# Side-chain swaps in a minibinder against YlxQ

The target is the putative ribosomal protein YlxQ from an unclassified *Candidatus* Izimaplasma.

Target sequence: MNKKILNLLGLAYRARKVVLGQEFVLKELARTPNTVVFLASDSGDNIKKKINDKTKIYDFTLITQFTAEEISKAMGKENRRLVLVNDKGFNKKFREYLNS

Starting binder sequence: DEEEEADEEARELLELFYNAMGRRIRRLPEEEFIETLREFREDFFDLLAEDDDYDEEYAERMFRNFRRELMRIYREEQREAREENQ

Structure prediction before any mutation:
């Protein structure tokens, strides 16, 4: 199941439905409900606190079991710790995998 | 019917990609679109290979048919976009 989640992130990236970068992710969280957000398990305390604070304000699914390396490799990128998916179809599928 | 469920997942993933790309197809140069499909193919097969009842030959036929149809649609959209700009 974890591999399916990472592969699905890769598919979402290829479909141009992924938002990268802390500033852009935080902005998208404020404007788009019910998104899916990946926060790397090995992220620093500052970003972890900031994202956890946003769970009190906005509705989104937070995925925290993957390292930055795993998240980055899924997209063919490097050094990516915070990723948002803003497609309702992909996000429904992510939630399906998480609940199985 | 685990085999039927795996077939539905493959189809669902292809539909997710098609629906997500939507009108963005018009904005991609053909070379970039083809490369995107190649990369998508790799992720698609890696995902399906996680299933116990994975049928590689079936998945290859599905993707081949999908790619053919998607390329046809892409080229039609590019043609229509050029006509709208004239």
């Amino acid at each position: 199941m974890n591999k399916k989640i990472l592969n699905l992130l890769g598919l979402a990236y290829r479909a141009r439905k992924v938002v990268l970068g802390q500033e852009f992710v935080l902005k998208e969280l404020a404007r788009t409900p019910n998104t899916v957000v990946f926060l790397a398990s090995d992220s620093g305390d500052n970003i972890k606190k900031k994202i956890n604070d946003k769970t009190k304000i906005y509705d989104f699914t937070l995925i925290t079991q993957f390292t930055a390396e795993e998240i980055s490799k899924a997209m063919g990128k490097e050094n990516r710790r915070l990723v948002l998916v803003n497609d309702k179809g992909f996000n429904k599928k992510f939630r399906e995998y998480l609940n199985s | 019917d685990e085999e039927e469920e795996a077939d539905e997942e493959a189809r669902e993933l292809l539909e997710l990609f098609y629906n997500a790309m939507g009108r963005r197809i018009r904005r991609l140069p053909e070379e970039e679109f083809i490369e995107t499909l190649r990369e998508f193919r790799e992720d698609f097969f890696d995902l399906l290979a996680e299933d116990d009842d994975y049928d590689e030959e079936y998945a290859e036929r599905m993707f081949r048919n999908f790619r053919r149809e998607l390329m046809r649609i892409y080229r039609e959209e590019q043609r229509e976009a050029r006509e709208e700009n004239q």

All structures and outcomes described here are computed predictions, and none has been checked by experiment.

## R23E

R23E may leave the binder about as potent as the baseline, here the starting design. Position 23, in binder helix 2, makes no lasting target contact with either side chain, which probably explains why charge reversal is tolerated. The swap is not kept.

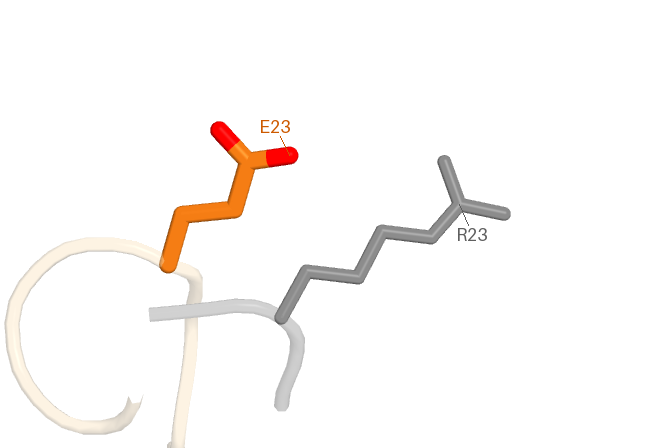
R23E, with no target residue near enough to draw; close-ups show the old side chain in gray, the new in orange and target residues in blue. Throughout, dashed lines are the polar contacts of just the one model drawn; only those that persist from model to model count as bonds in the text.

## F17A, L28F and L47F

Predicted binding strength for this mutant is far below the baseline. In helix 1, F17 rests against target R14 and A15, whereas A17 only grazes target F90. In helix 3, F47 keeps the leucine's contacts with target K4, N7 and Y97 but misses L8. Loop residue F28 and binder E32 gain packing against target R16, while binder A20, D43 and D46 each lose a contact. Poorer nonpolar fit at 17 or 47 may be responsible, and all three swaps are dropped.

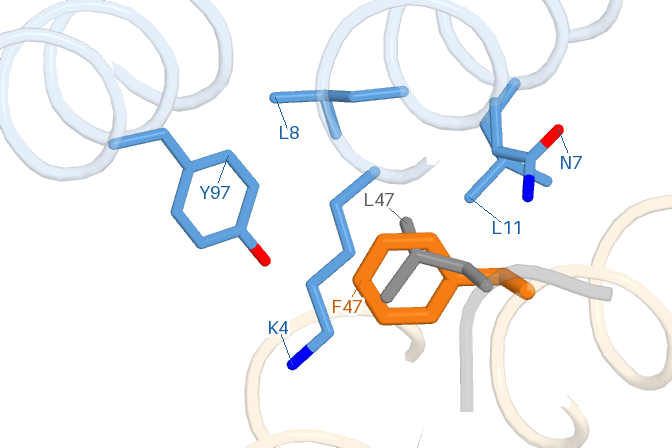
L47F with target K4, N7, L8, L11 and Y97.

## F17K, M21L and E39P

Modelled target engagement falls sharply with F17K, M21L and E39P, and no reliable pose emerges. In the baseline, F17 and M21 of helix 1 cover target A15, and E39 of helix 3 forms a salt bridge with target R14. Lysine brings positive charge near that arginine, and proline removes the acid and may distort the helix. Either could matter, but the baseline stands with no single cause identified.

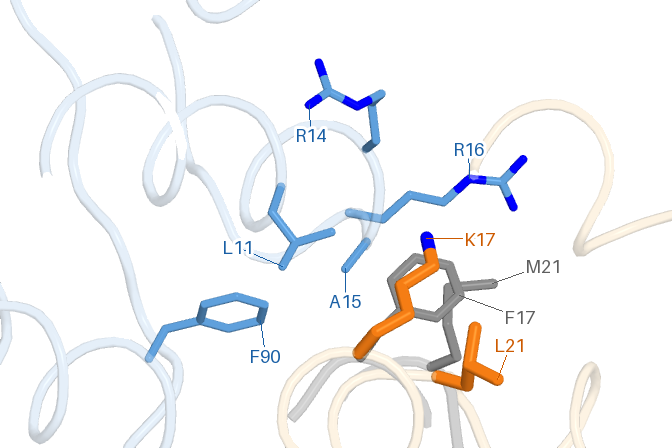
F17K and M21L with target L11, R14, A15, R16 and F90.

## E39D

The E39D mutant is predicted to bind about as well as the baseline. Although one methylene shorter, aspartate preserves both the packing and the salt bridge with target R14, whose long, flexible side chain can presumably reach either acid. E39 is retained.

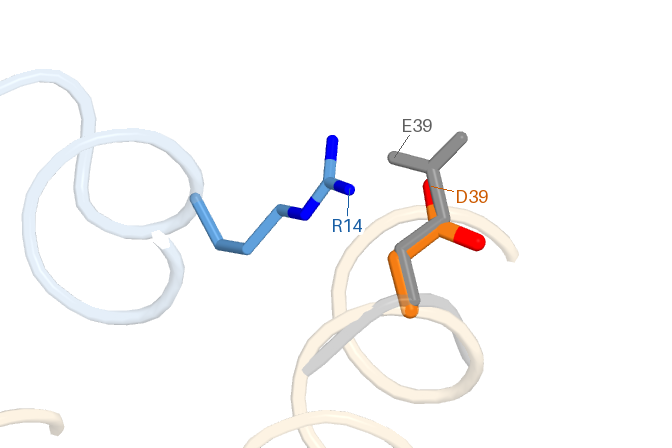
E39D with target R14.

## E9H and F44A

E9H with F44A may make the binder far less potent than the baseline, and the mutant cannot be placed with confidence. Binder E9, in helix 1, pairs with target K4, hydrogen-bonds to Y97 and packs against K93 and Y97. A mostly neutral histidine would forfeit the charge pairing. Binder F44, in helix 3, only brushes target L11, but its ring may support the binder's core. Neither swap is adopted.

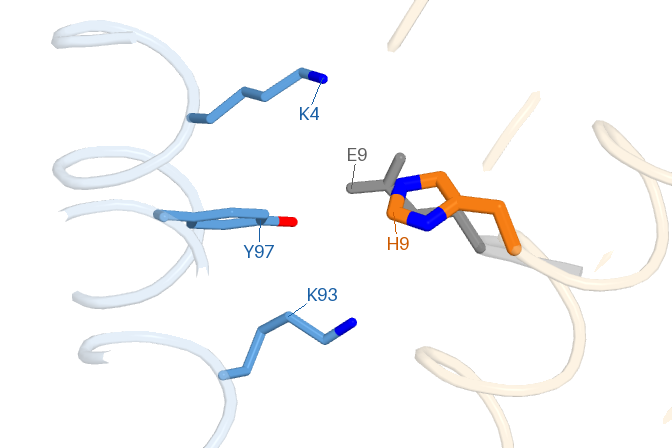
E9H with target K4, K93 and Y97.

## F17V, R24Q and E50D

Computed binding strength for this mutant is much lower than for the baseline. V17 gives up target R14 and A15 and scarcely reaches L11. Q24, in helix 2, removes a positive charge near target K17 but forms no steady contact. D50, in helix 3, still lies against target K3 but loses the glutamate's salt bridge to it and its packing on K4. Binder E9, T36 and F40 also lose packing. The shorter side chains may outweigh any relief of repulsion, and the set is discarded.

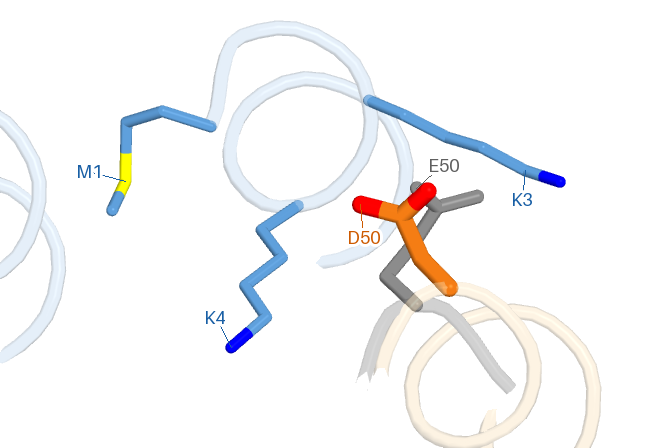
E50D with target M1, K3 and K4.

## F40W and D46V

Predicted engagement weakens greatly with F40W and D46V, leaving no dependable pose. Both sit in helix 3, where F40 lies against target L11 and R14, and D46 shares a backbone hydrogen bond with target N7. Tryptophan may crowd its site, and β-branched valine is a modest helix former. Their effects cannot be separated, and neither is kept.

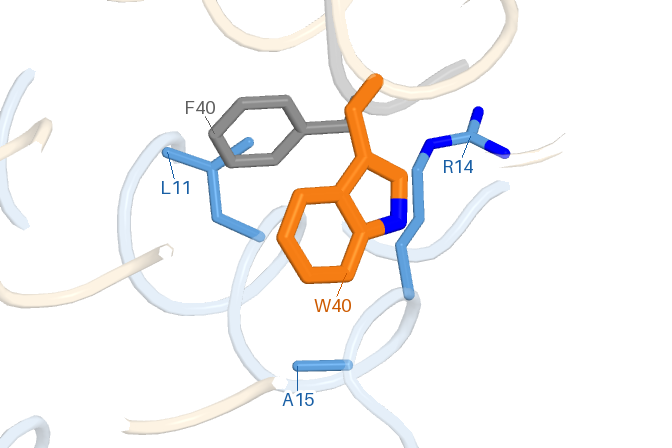
F40W with target L11, R14 and A15.

## L47D

The L47D mutant is expected to bind far worse than the baseline, and its placement is uncertain. L47 nestles among target K4, N7, L8 and Y97. Aspartate offers little nonpolar surface and is costly to strip of water, so this site appears to need a hydrophobic residue despite the nearby lysine. L47 stays.

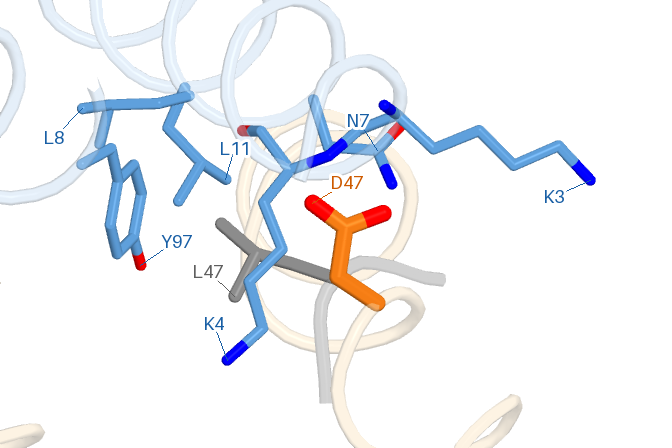
L47D, laid onto the baseline pose, with target K3, K4, N7, L8, L11 and Y97.

## R23E, F33L and E39D

Together, these swaps may leave potency level with the baseline. Positions 23 and 33, the latter in helix 3, have no steady target contact before or after, and D39 maintains the salt bridge to target R14. The interface chemistry is essentially conserved, and the starting design remains the baseline.

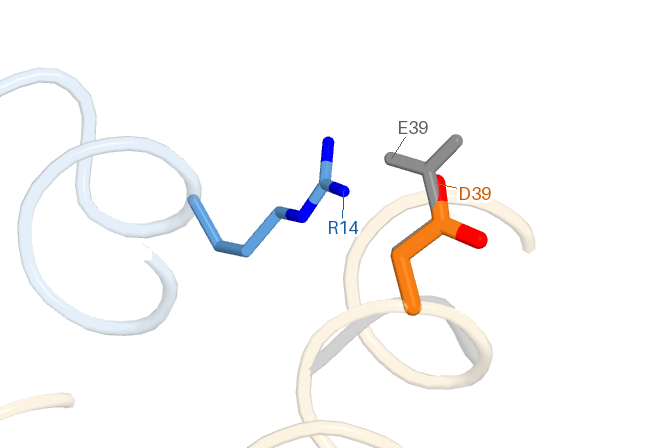
E39D with target R14.

## M21L and E50Q

Predicted binding strength for the M21L/E50Q mutant is higher than for the baseline. Leucine covers target A15 as methionine does, with less flexibility to lose on binding. Q50 keeps the packing on target K3 and K4 and trades the K3 salt bridge for hydrogen bonds to target N7 and the K4 backbone, while binder D46 loses its bond to N7. An amide can donate as well as accept hydrogen bonds, which may suit this site, although neither swap is tested alone. Both enter the baseline.

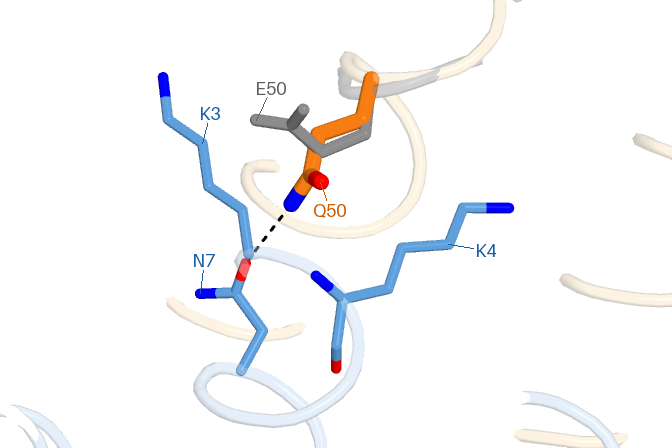
E50Q with target K3, K4 and N7.

## L16I and F45M

Modelled engagement strengthens with L16I and F45M. In helix 1, I16 meets the same target residues as leucine: G89, F90 and K93. Position 45, in helix 3, stays clear of the target. Binder L13 gains packing on target K93, while Q50 loses its new hydrogen bonds, suggesting that they are dispensable. The contacts do not clearly explain the gain. Both swaps are carried forward.

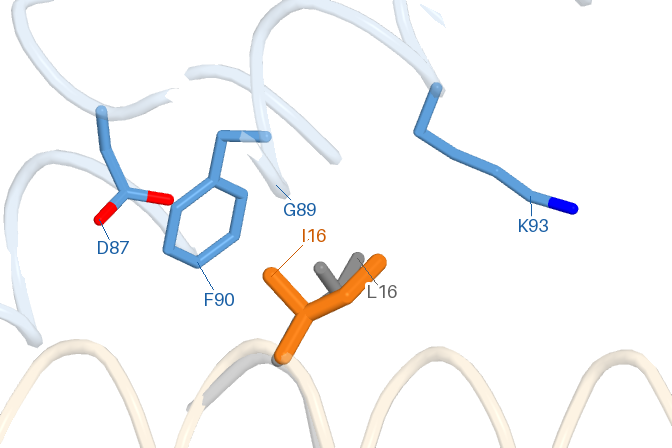
L16I with target D87, G89, F90 and K93.

## F40A

The F40A mutant is predicted to bind better than the baseline. F40 packs on target L11 in the baseline, whereas A40 lies against target R14. Binder D46 recovers its backbone hydrogen bond to target N7, and E9 loses packing on target K93. A small, helix-favoring residue may let helix 3 seat more comfortably, consistent with the poor prediction for the mutant containing F40W. A40 joins the baseline.

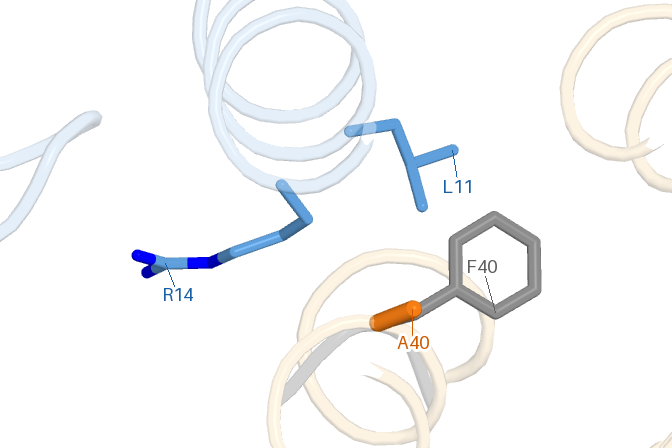
F40A with target L11 and R14.

## L13V, L28I and E42R

This trio may render the binder more potent than the baseline. In helix 1, L13 packs on target K93, whereas V13 only skims L11, K93 and Y97. Position 28 still just grazes target R16, and position 42, in helix 3, makes no steady contact. Binder F17 gains target L11, while I25 loses target A15 and R16, and L47 loses target Y97. The smaller valine may let F17 settle closer, but no swap can be credited individually. All three are kept.

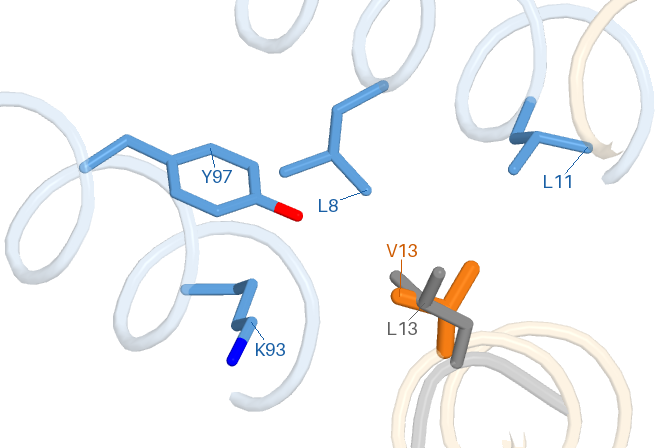
L13V with target L8, L11, K93 and Y97.

## D7A, R23E and E39D

Expected binding strength for this mutant is level with the baseline. Position 7, in helix 1, and position 23 lack stable target contacts with either residue, and D39 again pairs with target R14. The shorter acid thus seems acceptable beside A40 as well. The baseline is unchanged.

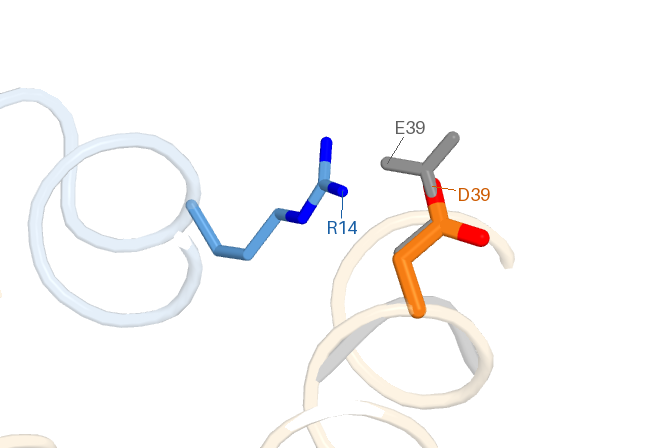
E39D with target R14.

## E15R and E80K

Predicted engagement holds steady with E15R and E80K. These charge reversals, in helices 1 and 4, involve no persistent target contact. Binder R42 comes near the like-charged target R14, at no evident net cost. Neither swap is taken up.

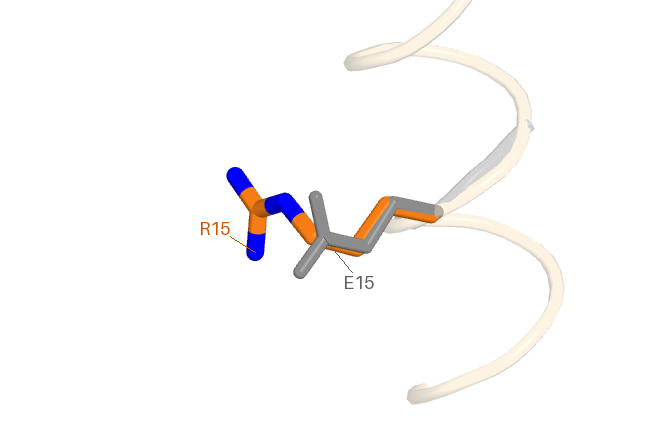
E15R, with no target residue near enough to draw.

## F17Y, A20E and Q50S

This mutant is predicted to bind far worse than the baseline and yields no trustworthy pose. Baseline F17 fits among target L11, R14, A15 and F90, where a tyrosine hydroxyl might be buried without a partner. A20, in helix 1, lies against target K17 and F90, and glutamate may be too large there despite the lysine's opposite charge. Serine may be too short to replace Q50 along target K3 and K4. The cause is unresolved, and all three are set aside.

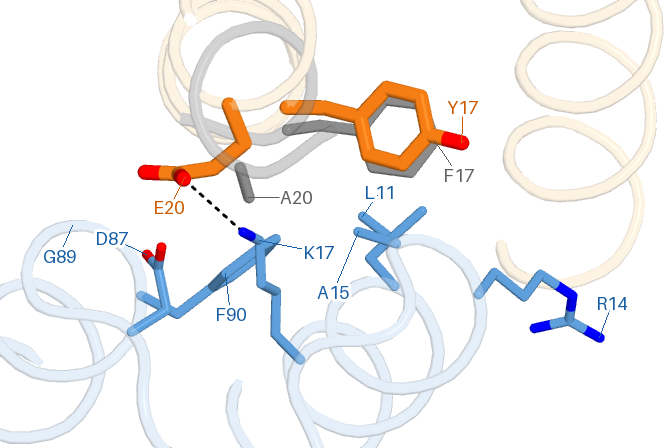
A20E and F17Y with target L11, R14, A15, K17, D87, G89 and F90.

## F17R

F17R may render the binder far less potent than the baseline, with no well-defined pose. It puts a positive charge into the largely nonpolar site formed by target L11, A15 and F90, next to the positive R14. Burial and repulsion are both plausible penalties. This isolated swap agrees with the other mutants at position 17 in pointing to a need for a large, nonpolar side chain. F17 stays.

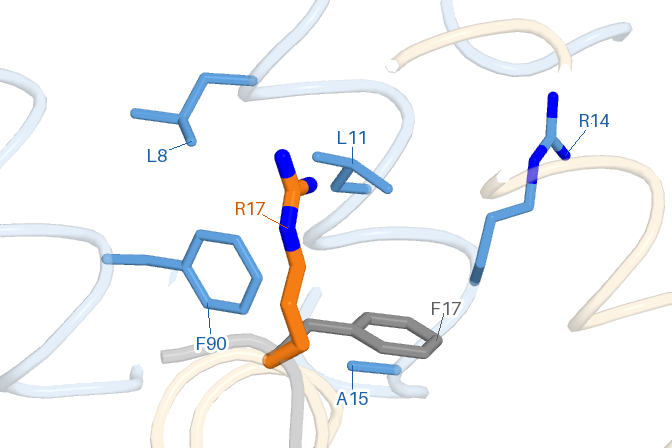
F17R, laid onto the baseline pose, with target L8, L11, R14, A15 and F90.

## R64Q

Computed binding strength for R64Q roughly matches the baseline. Neither side chain at this helix 4 position holds a target contact. Binder A40 loses its packing on target R14, which suggests that this contact contributes little. R64 is retained.

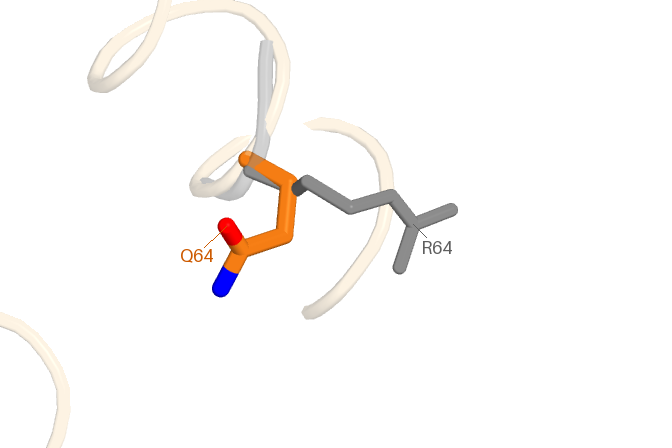
R64Q, with no target residue near enough to draw.

## E31A and E39D

Modelled engagement is essentially unchanged by E31A and E39D. Position 31, in helix 3, has no steady target partner as either residue, and D39 reproduces the glutamate's packing and salt bridge with target R14. Neither swap is carried forward.

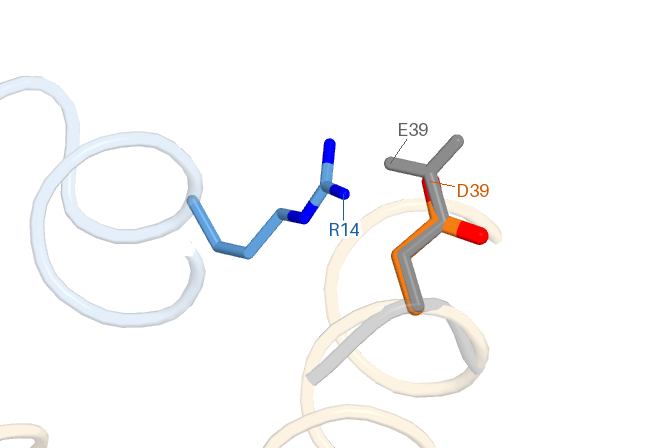
E39D with target R14.

## Final design

The best design carries L13V, L16I, M21L, L28I, F40A, E42R, F45M and E50Q. It is predicted to bind far better than the starting design, and its interface is modelled with confidence.

Final binder sequence: DEEEEADEEAREVLEIFYNALGRRIRRIPEEEFIETLREARRDFMDLLAQDDDYDEEYAERMFRNFRRELMRIYREEQREAREENQ

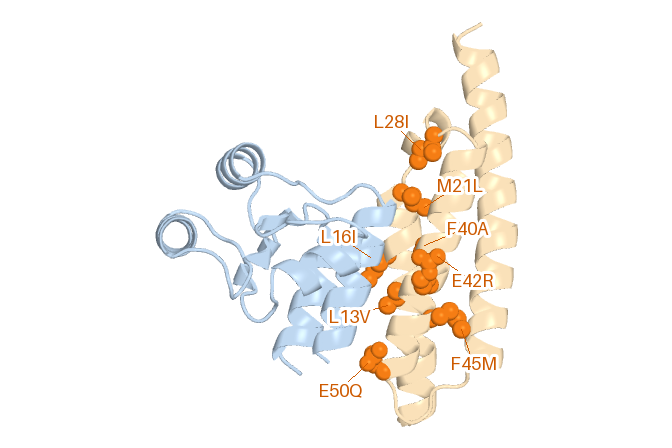
The final complex, with the target in pale blue, the binder in pale orange and side chains that differ from the start as orange spheres.

## What the predictions favor

The predictions favor nonpolar anchors on binder helices 1 and 3. The clearest are F17, against target L11, R14, A15 and F90, and L47, against target K4, N7 and L8. Around F17, the preferred design places I16 on target G89, F90 and K93, a small A20 on target K17 and F90, and L21 on target A15. At position 40, alanine is favored over phenylalanine.

Binder acids complement the basic residues around this patch: E9 and D51 pair with target K4, E12 with K93, E32 with R16, and E39 and D43 with R14. Only position 39 is varied alone among these, and it accepts either acid. Binder T36 hydrogen-bonds to target R16, and a neutral Q50 suffices along target K3 and K4.

The predictions argue most directly against arginine at 17 and aspartate at 47. Smaller or more polar residues at 17, extra bulk at 20, 40 or 47, short side chains at 50, proline at 39 and loss of E9 or F44 also appear in strongly disfavored mutants, though only in combination. Charge changes at binder positions 7, 15, 23, 31, 64 and 80, which lack steady target contacts, have little predicted effect.